User: The target is a bacterial dolichyl-phosphate beta-glucosyltransferase.

Target sequence: MAELELSVVIPAYNEEKRLPRFLDDVLQRLQGRRCEVIVVDDGSQDQTRQVVLSRCSAHPNLRLIALQRNCGKGAAVRAGMLAAHGALRLFADADGATAIQELARLERAIQAGAQVAIGSREGEGTVVTASRLRRFLGRWFNRAVRLGAISGIRDTQCGFKLFTAEATQRLFGMAREDGFAFDVEVLYLGRKLGLRIDEVPVNWTEIAGSKVRLLRDGLRMLRSVMRIRARWRTGRYEGRERKATPATELTPA

Starting nanobody, numbered sequentially rather than by an antibody scheme: DVQLVESGGGVVQPGGSLRLSCVASGYIFSYSAMGWYRQAPGKEREKVAHITSRGITNYADSAKGRFTISRDESKNTVYLQMNSLRPEDTAAYYCRAFLVQFLIEYWGQGTLVTVSS

Computed backbone of the complex, before any changes:
């Protein structure tokens, strides 16, 4: 079998409304490339699986992997990334906050020698939500940095990251985080393993639905950074491969 | 609280140079992208230059080749070196700090640059 150039992994949980447009954009933009698109359904209860299955007959390179239950975004991304066969492996959020056109920017970083290229929301973007809650969180973050509680992490949360196949196997083979903190973990491990990680400014649009989570996500990020650092310091990343999350690749009936 | 203080504005003749500085108080500078924006009378605020927390720069077309953005982590300061100034560069110049992790913007109060013949 000829080796695939690219795998696009899209984690999805209850995305019946946002996934169709983004998935169609990806499939259209990547027409003619030797690629696969893997949607990983994280135990959705809506029509998310049917959105993907209805497109499979028209797109032989579209794959659906279904987790048996909601296991978390990190578990879904890891399952898709480890099931991928492309020389380059992108994971991209189903909400379309970063358009697939931005992939070319990340590919240039890999061509220049990076082993991981992460999108950074430091580029052109649209901030949509009210700023008062964010200002409170910013003051708290500033105090946490002053007190030495945070170091070395700048933007882990962009849902548009490109990896070489080797980097994918090393990072996602070691990763333990199933939830929100998986981005932080993967980047931390990448730096500890000496991988070249380039931050690439991408155009982006803030997607509604993140407003109430800002405070919770900030506190969870701090706790997660400490947990991940402790795991490294105590040698808990060394050892046997993590047990695979139960998943089934689905095909149309 | 985080504050941005701009300086270095003034009156200069066409073809002249100015260097703008923006000092960030607090501890978020190394976690923030920094930028310079400007607003001429009667116009919308527009981006001039941007520098990521890792030092990657981007310029508006009107600034390319003439302006240089840089950052000094030891002084929590971002600079805009403006060369070959033109009358159309006349504007209030604003420093922006963008704490990317939480999508938080901080703005300075601005410094006036006037380029007059």
């Amino acid at each position: 079998m000829a080796e695939l150039e690219l795998s696009v992994v899209i984690p999805a949980y209850n995305e019946e409304k946002r996934l169709p447009r983004f998935l169609d954009d990806v499939l259209q933009r990547l027409q003619g490339r030797r690629c696969e698109v893997i949607v990983v359904d994280d135990g959705s209860q809506d029509q998310t699986r049917q959105v993907v299955l209805s497109r499979c007959s028209a797109h032989p390179n579209l794959r659906l992997i279904a987790l048996q239950r909601n296991c978390g975004k990190g578990a879904a991304v890891r399952a898709g990334m480890l099931a991928a066969h492309g020389a380059l492996r992108l994971f991209a959020d189903a909400d379309g906050a970063t358009a697939i056109q931005e992939l070319a920017r990340l590919e240039r970083a890999i061509q220049a020698g990076a082993q991981v290229a992460i999108g950074s929301r430091e580029g052109e973007g649209t901030v949509v939500t009210a700023s008062r809650l964010r200002r409170f969180l910013g003051r708290w973050f500033n105090r946490a940095v002053r007190l030495g509680a945070i170091s070395g992490i700048r933007d882990t949360q962009c849902g548009f990251k490109l990896f070489t196949a080797e980097a994918t196997q090393r990072l996602f083979g070691m990763a333990r985080e199933d939830g929100f903190a998986f981005d932080v973990e993967v980047l931390y491990l990448g730096r500890k393993l000496g991988l070249r990680i380039d931050e690439v400014p991408v155009n982006w649009t803030e997607i509604a639905g993140s407003k109430v989570r800002l405070l919770r996500d900030g506190l969870r990020m701090l706790r997660s950074v400490m947990r991940i650092r402790a795991r490294w310091r105590t040698g808990r990343y060394e050892g046997r491969e993590r047990k695979a999350t139960p998943a089934t690749e689905l095909t149309p009936a | 609280d985080v504050q941005l203080v701009e300086s270095g504005g003034g009156v200069v003749q066409p073809g002249g140079s100015l260097r703008l500085s923006c000092v960030a108080s607090g501890y978020i500078f190394s976690y923030s992208a920094m930028g310079w924006y400007r607003q001429a009378p009667g116009k919308e605020r527009e981006k001039v230059a941007h520098i990521t927390s890792r030092g990657i720069t981007n310029y508006a077309d009107s600034a390319k080749g003439r302006f240089t953005i840089s950052r000094d982590e030891s002084k929590n300061t971002v600079y805009l070196q403006m060369n070959s100034l033109r009358p159309e560069d006349t504007a209030a110049y604003y420093c922006r700090a963008f704490l990317v992790q939480f999508l938080i913007e901080y703005w300075g109060q601005g410094t006036l640059v006037t380029v007059s013949s």

Expert: Every structure and binding outcome here is a prediction from a modeled interface, not a measurement.

User: Is the design with Y31F, S53G and I104F predicted to bind worse than the starting sequence?

Expert: Yes, worse. The edits remove a hydroxyl in CDR1, a small polar side chain in CDR2, and put a ring in CDR3. Neither sequence docks reliably, so contacts cannot explain the drop. The start remains the parent sequence.

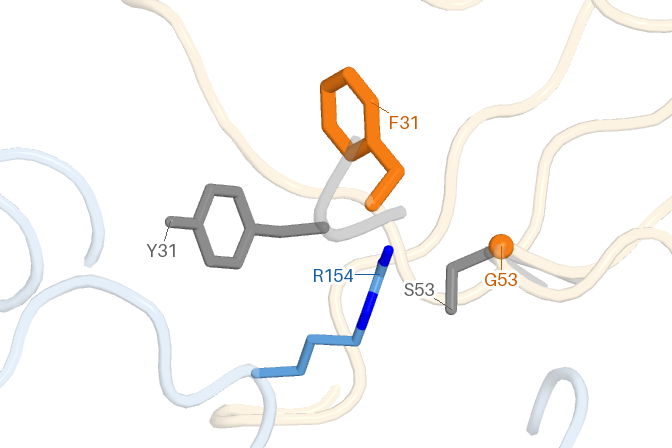
Y31F and S53G near target R154, with the old binder laid onto the new pose, old side chains gray, new ones orange and target residues blue. In every panel, a dashed line is a polar contact in that particular model; a bond that most other predictions lack is treated as absent in the text.

User: Are I28L, S53L and V100T, one in each CDR, harmful or helpful to the modeled complex?

Expert: Harmful, so they are dropped. The first two introduce leucines and the third adds polarity, but with the placement still uncertain, none can be singled out.

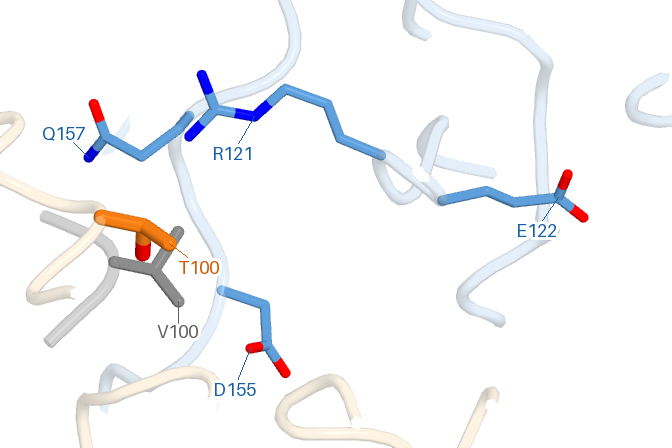
V100T with target R121, E122, D155 and Q157.

User: Would Q101G, in CDR3, be preferred over the parent sequence?

Expert: No, the parent sequence is predicted to bind better. Glycine removes a hydrogen-bonding side chain and loosens the backbone. Either might matter, though there is no dependable pose to check.

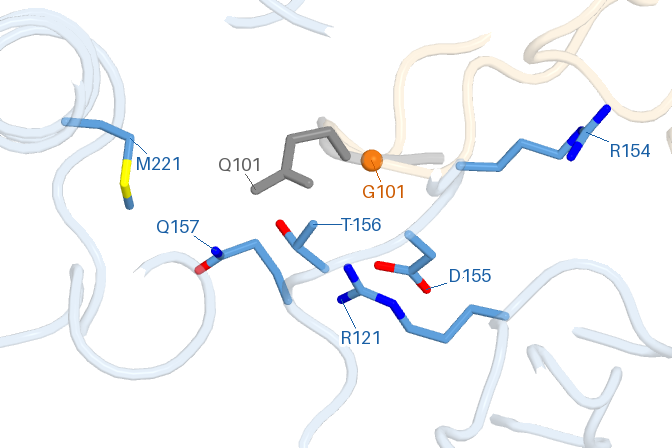
Q101G with target R121, R154, D155, T156 and Q157.

User: Is S30E, in CDR1, expected to weaken binding?

Expert: No, the two are comparable. Where the parent sequence has no settled placement, E30 lies against target R154, forming a salt bridge and a backbone hydrogen bond. The charges complement each other, yet bring no clear gain, and S30 stays.

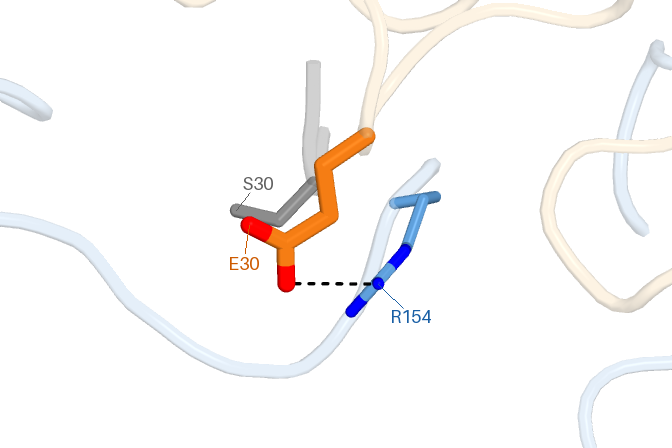
S30E with target R154.

User: Does R54Q, in CDR2, harm or help the predicted complex?

Expert: Neither; it is roughly neutral and is not kept. The uncharged Q54 touches and hydrogen-bonds to target E199, but R54 has no reliable pose for comparison.

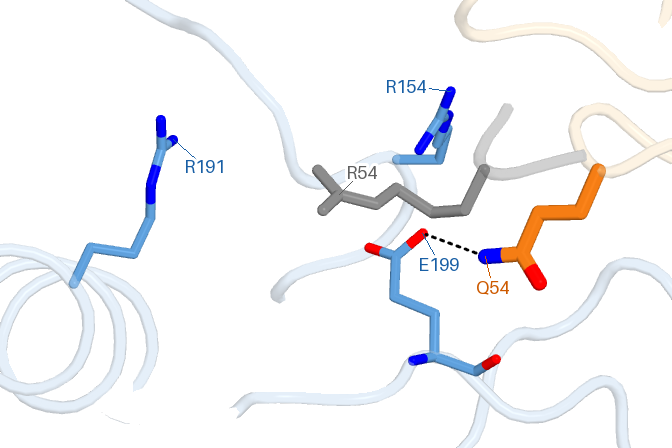
R54Q with target R154, R191 and E199.

User: Would the predictions favor I104R, in CDR3, over the parent sequence?

Expert: No, they favor the parent sequence. A hydrophobic side chain becomes a long, positive one, which may suit this site poorly. Both placements are uncertain, so that is only a guess.

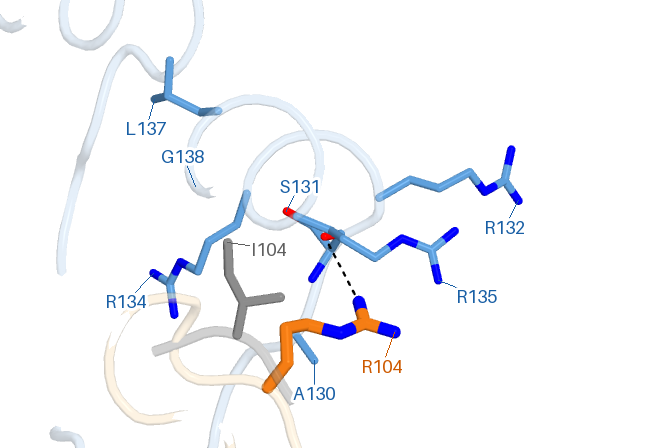
I104R with target R132, R134, R135 and L137.

User: Is L103M, next door, worse for predicted binding?

Expert: No, about the same. Methionine is a more flexible hydrophobic residue of similar size, and the docking remains unresolved. L103 stays.

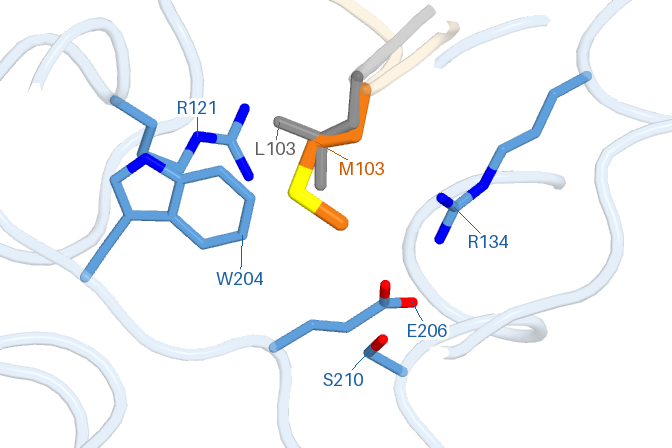
L103M with target R121, R134, W204 and E206.

User: Is T57A, in CDR2, harmful or helpful in the model?

Expert: Helpful, and this design becomes the parent sequence. The nanobody now takes a defined pose, although A57 makes no consistent contact with the target. The benefit may be indirect, perhaps through the shape of CDR2.

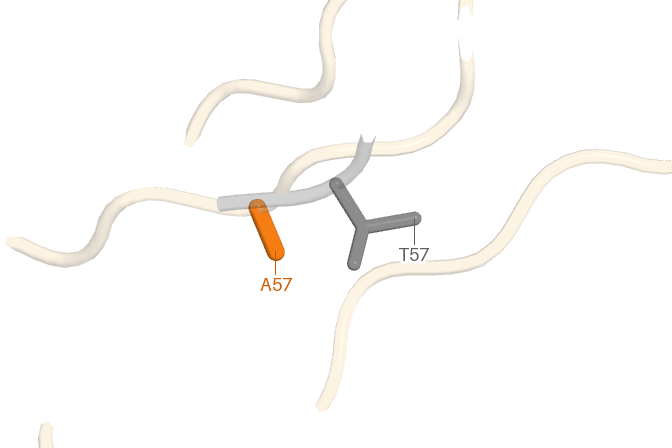
T57A, with no target residue close enough to draw.

User: Would V100P, in CDR3, be preferred for engaging the target?

Expert: Yes, it is predicted to bind far better and is carried forward. V100 rests against target R121, E122 and D155, with a backbone hydrogen bond to R121. P100 keeps all of these and also reaches R154. Binder Y31 gains contact with target G152 and I153, hydrogen-bonding to the G152 backbone. Proline restricts the backbone, so it plausibly holds CDR3 in a shape that fits these target loops.

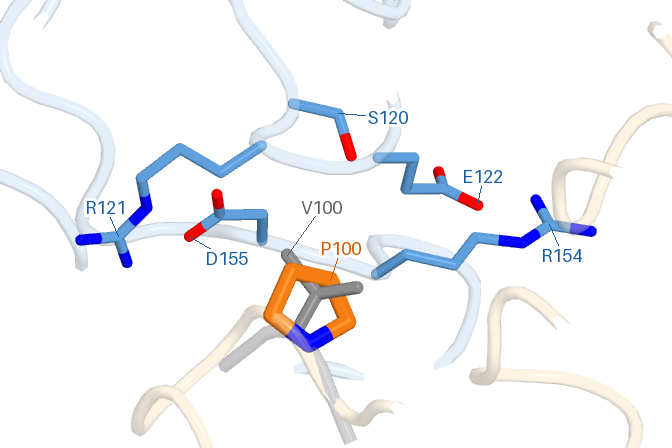
V100P with target S120, R121, E122, R154 and D155.

User: Is the design with S30L, T52R and Y106R expected to bind worse?

Expert: Yes, far worse, and it no longer docks reliably. In the parent sequence, the S30 backbone hydrogen-bonds to target R154, T52 sits against E122 and P201, and Y106 grazes R135 and G138. Arginine might crowd the T52 site or be repelled by target R135, but the edits' effects cannot be separated.

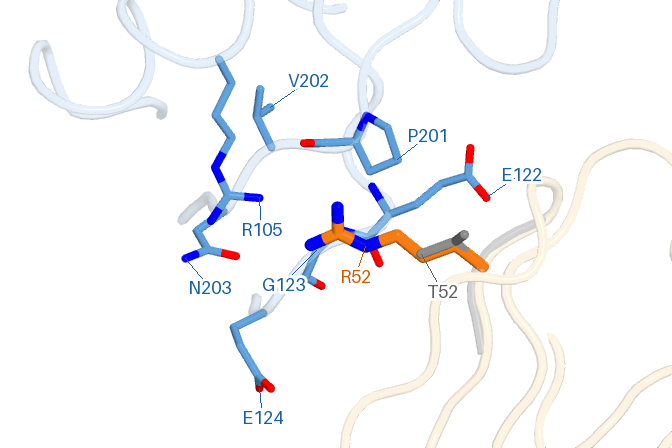
T52R with target E122, G123, E124 and P201, the variant laid onto the earlier design's pose.

User: Does S30Y harm or help the modeled complex?

Expert: Neither, so S30 stays. Y30 keeps the backbone hydrogen bond to target R154, adds a side-chain one, and lies against G152 and R154. Binder Y27 and I28 gain contacts with target N142. However, the hydrogen bonds from binder Y31 to G152 and Q101 to R121 disappear, as does P100's contact with R154. The gains and losses may cancel.

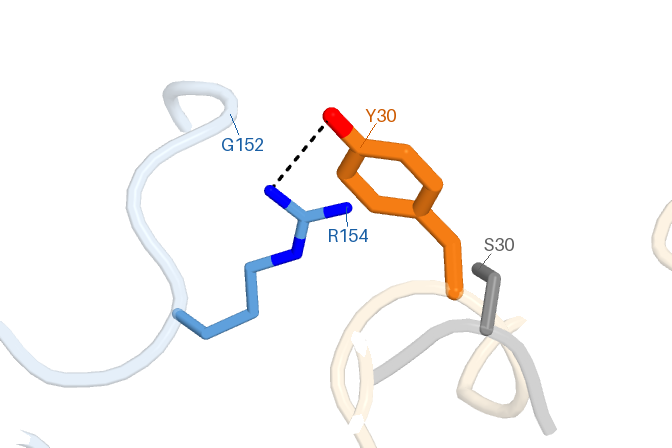
S30Y with target G152 and R154.

User: Would a design with S53G, L99F and P100Y be preferred?

Expert: No, the parent sequence is predicted to bind far better, and the new design has no trustworthy pose. S53 hydrogen-bonds to target E122 and R154, L99 rests on F141, and P100 nestles by R121. Glycine cannot make serine's side-chain bonds, while the aromatic rings add bulk and replace the rigid proline. Any of these could contribute.

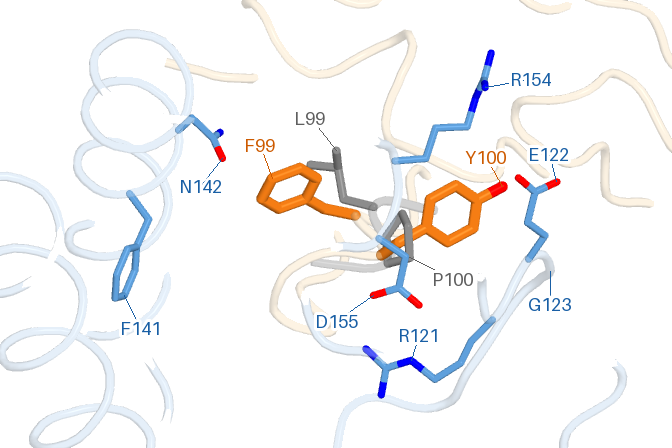
P100Y and L99F with target R121, E122, F141, R154 and D155.

User: Do H50T and N58H in CDR2, with L103Y in CDR3, weaken predicted binding?

Expert: Yes, greatly, so they are dropped. H50 hydrogen-bonds to the target E122 backbone and N58 brushes E124, while neither replacement holds a contact. Y103 keeps leucine's contacts with target R121, W204 and E206 and adds a hydrogen bond to R121, but loses R134. Threonine may be too short to stand in for H50, though no design tests that alone.

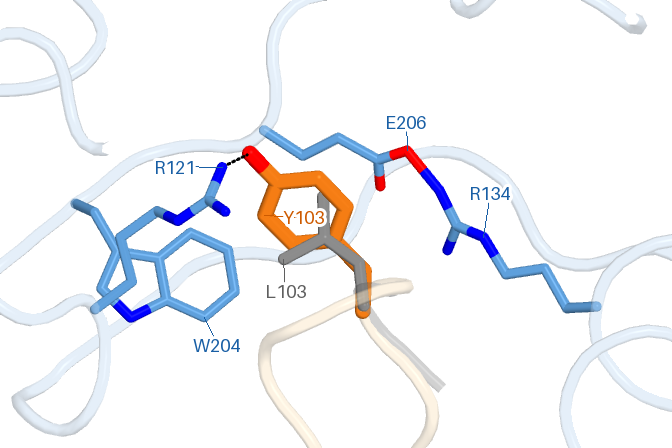
L103Y with target R121, R134, W204 and E206.

User: Are S30Y, R54Q and F98L together harmful or helpful?

Expert: Helpful in the prediction, giving a new parent sequence. Y30 again adds contacts with target G152 and R154. R54 has a salt bridge to target E199 but sits close to the like-charged R154; Q54 hydrogen-bonds to the E199 backbone instead, possibly relieving repulsion. In CDR3, L98 keeps phenylalanine's contact with target W204 and gives up V127. Binder I28 and Y31 also reach target F141 and I150, respectively, while L103 loses R134 and E206.

S30Y and R54Q are each neutral alone on earlier parent sequences, and F98L is never tried alone, so the credit belongs to the combination.

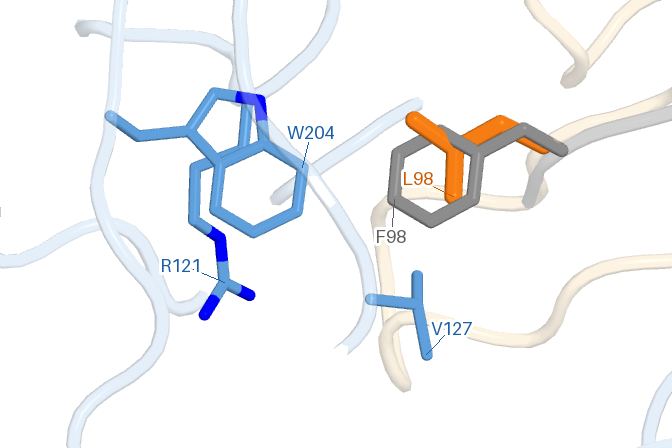
F98L with target R121, V127 and W204.

User: Would S32H, in CDR1, be preferred over that parent sequence?

Expert: No, the parent sequence is expected to bind better. S32 only skims target E122, and H32 makes no lasting contact. Binder Y27 loses its hold on target N142, V145 and R146, although I28 gains V145 and Y31 regains its bond to G152. The larger side chain may shift CDR1.

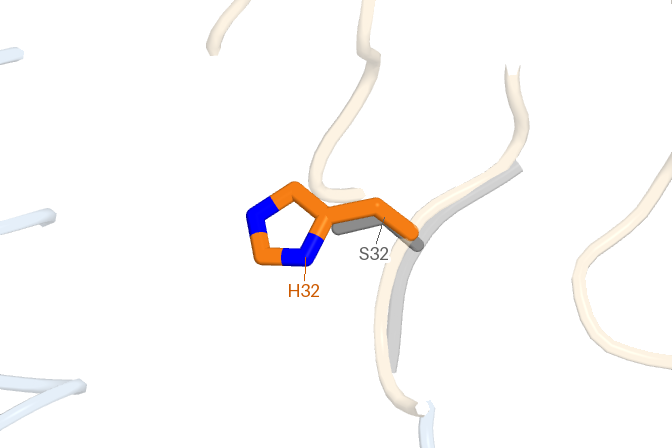
S32H, with no target residue close enough to draw.

User: Which design is best overall, and what does this target want?

Expert: The best carries S30Y, R54Q, T57A, F98L and V100P. It has a confident modeled interface and is predicted to bind far better than the start.

Final sequence: DVQLVESGGGVVQPGGSLRLSCVASGYIFYYSAMGWYRQAPGKEREKVAHITSQGIANYADSAKGRFTISRDESKNTVYLQMNSLRPEDTAAYYCRALLPQFLIEYWGQGTLVTVSS

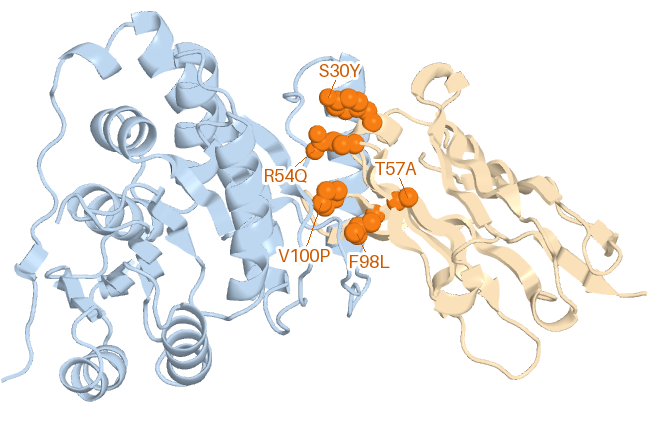
The whole final complex, with the target pale blue, the binder pale orange and side chains that differ from the start as orange spheres.

The predictions favor a binder that pairs hydrogen bonds to the target's loops with hydrophobic cover of its neighboring helix. At the loops, binder P100 sits against R121, E122, R154 and D155, and Q101 hydrogen-bonds to R121 and T156. Binder H50 and S53 supply polar partners for E122, with S53 also bonding to R154. Proline at 100 and alanine at 57 have the clearest individual support.

On the target helix, binder I28, L99, F102 and I104 cover L137, W140 and F141 between them, while Y27 and Y31 meet V145. Binder L98 and L103 rest on target W204. Position 30 is more tolerant, accepting serine, glutamate or tyrosine beside target R154, and uncharged Q54 suits the site by E199.

The predictions disfavor glycine at 101, arginine at 104 and histidine at 32. Replacing H50 or S53, or adding bulk at 52, 99 or 100, also looks risky, though that evidence comes only from combined edits.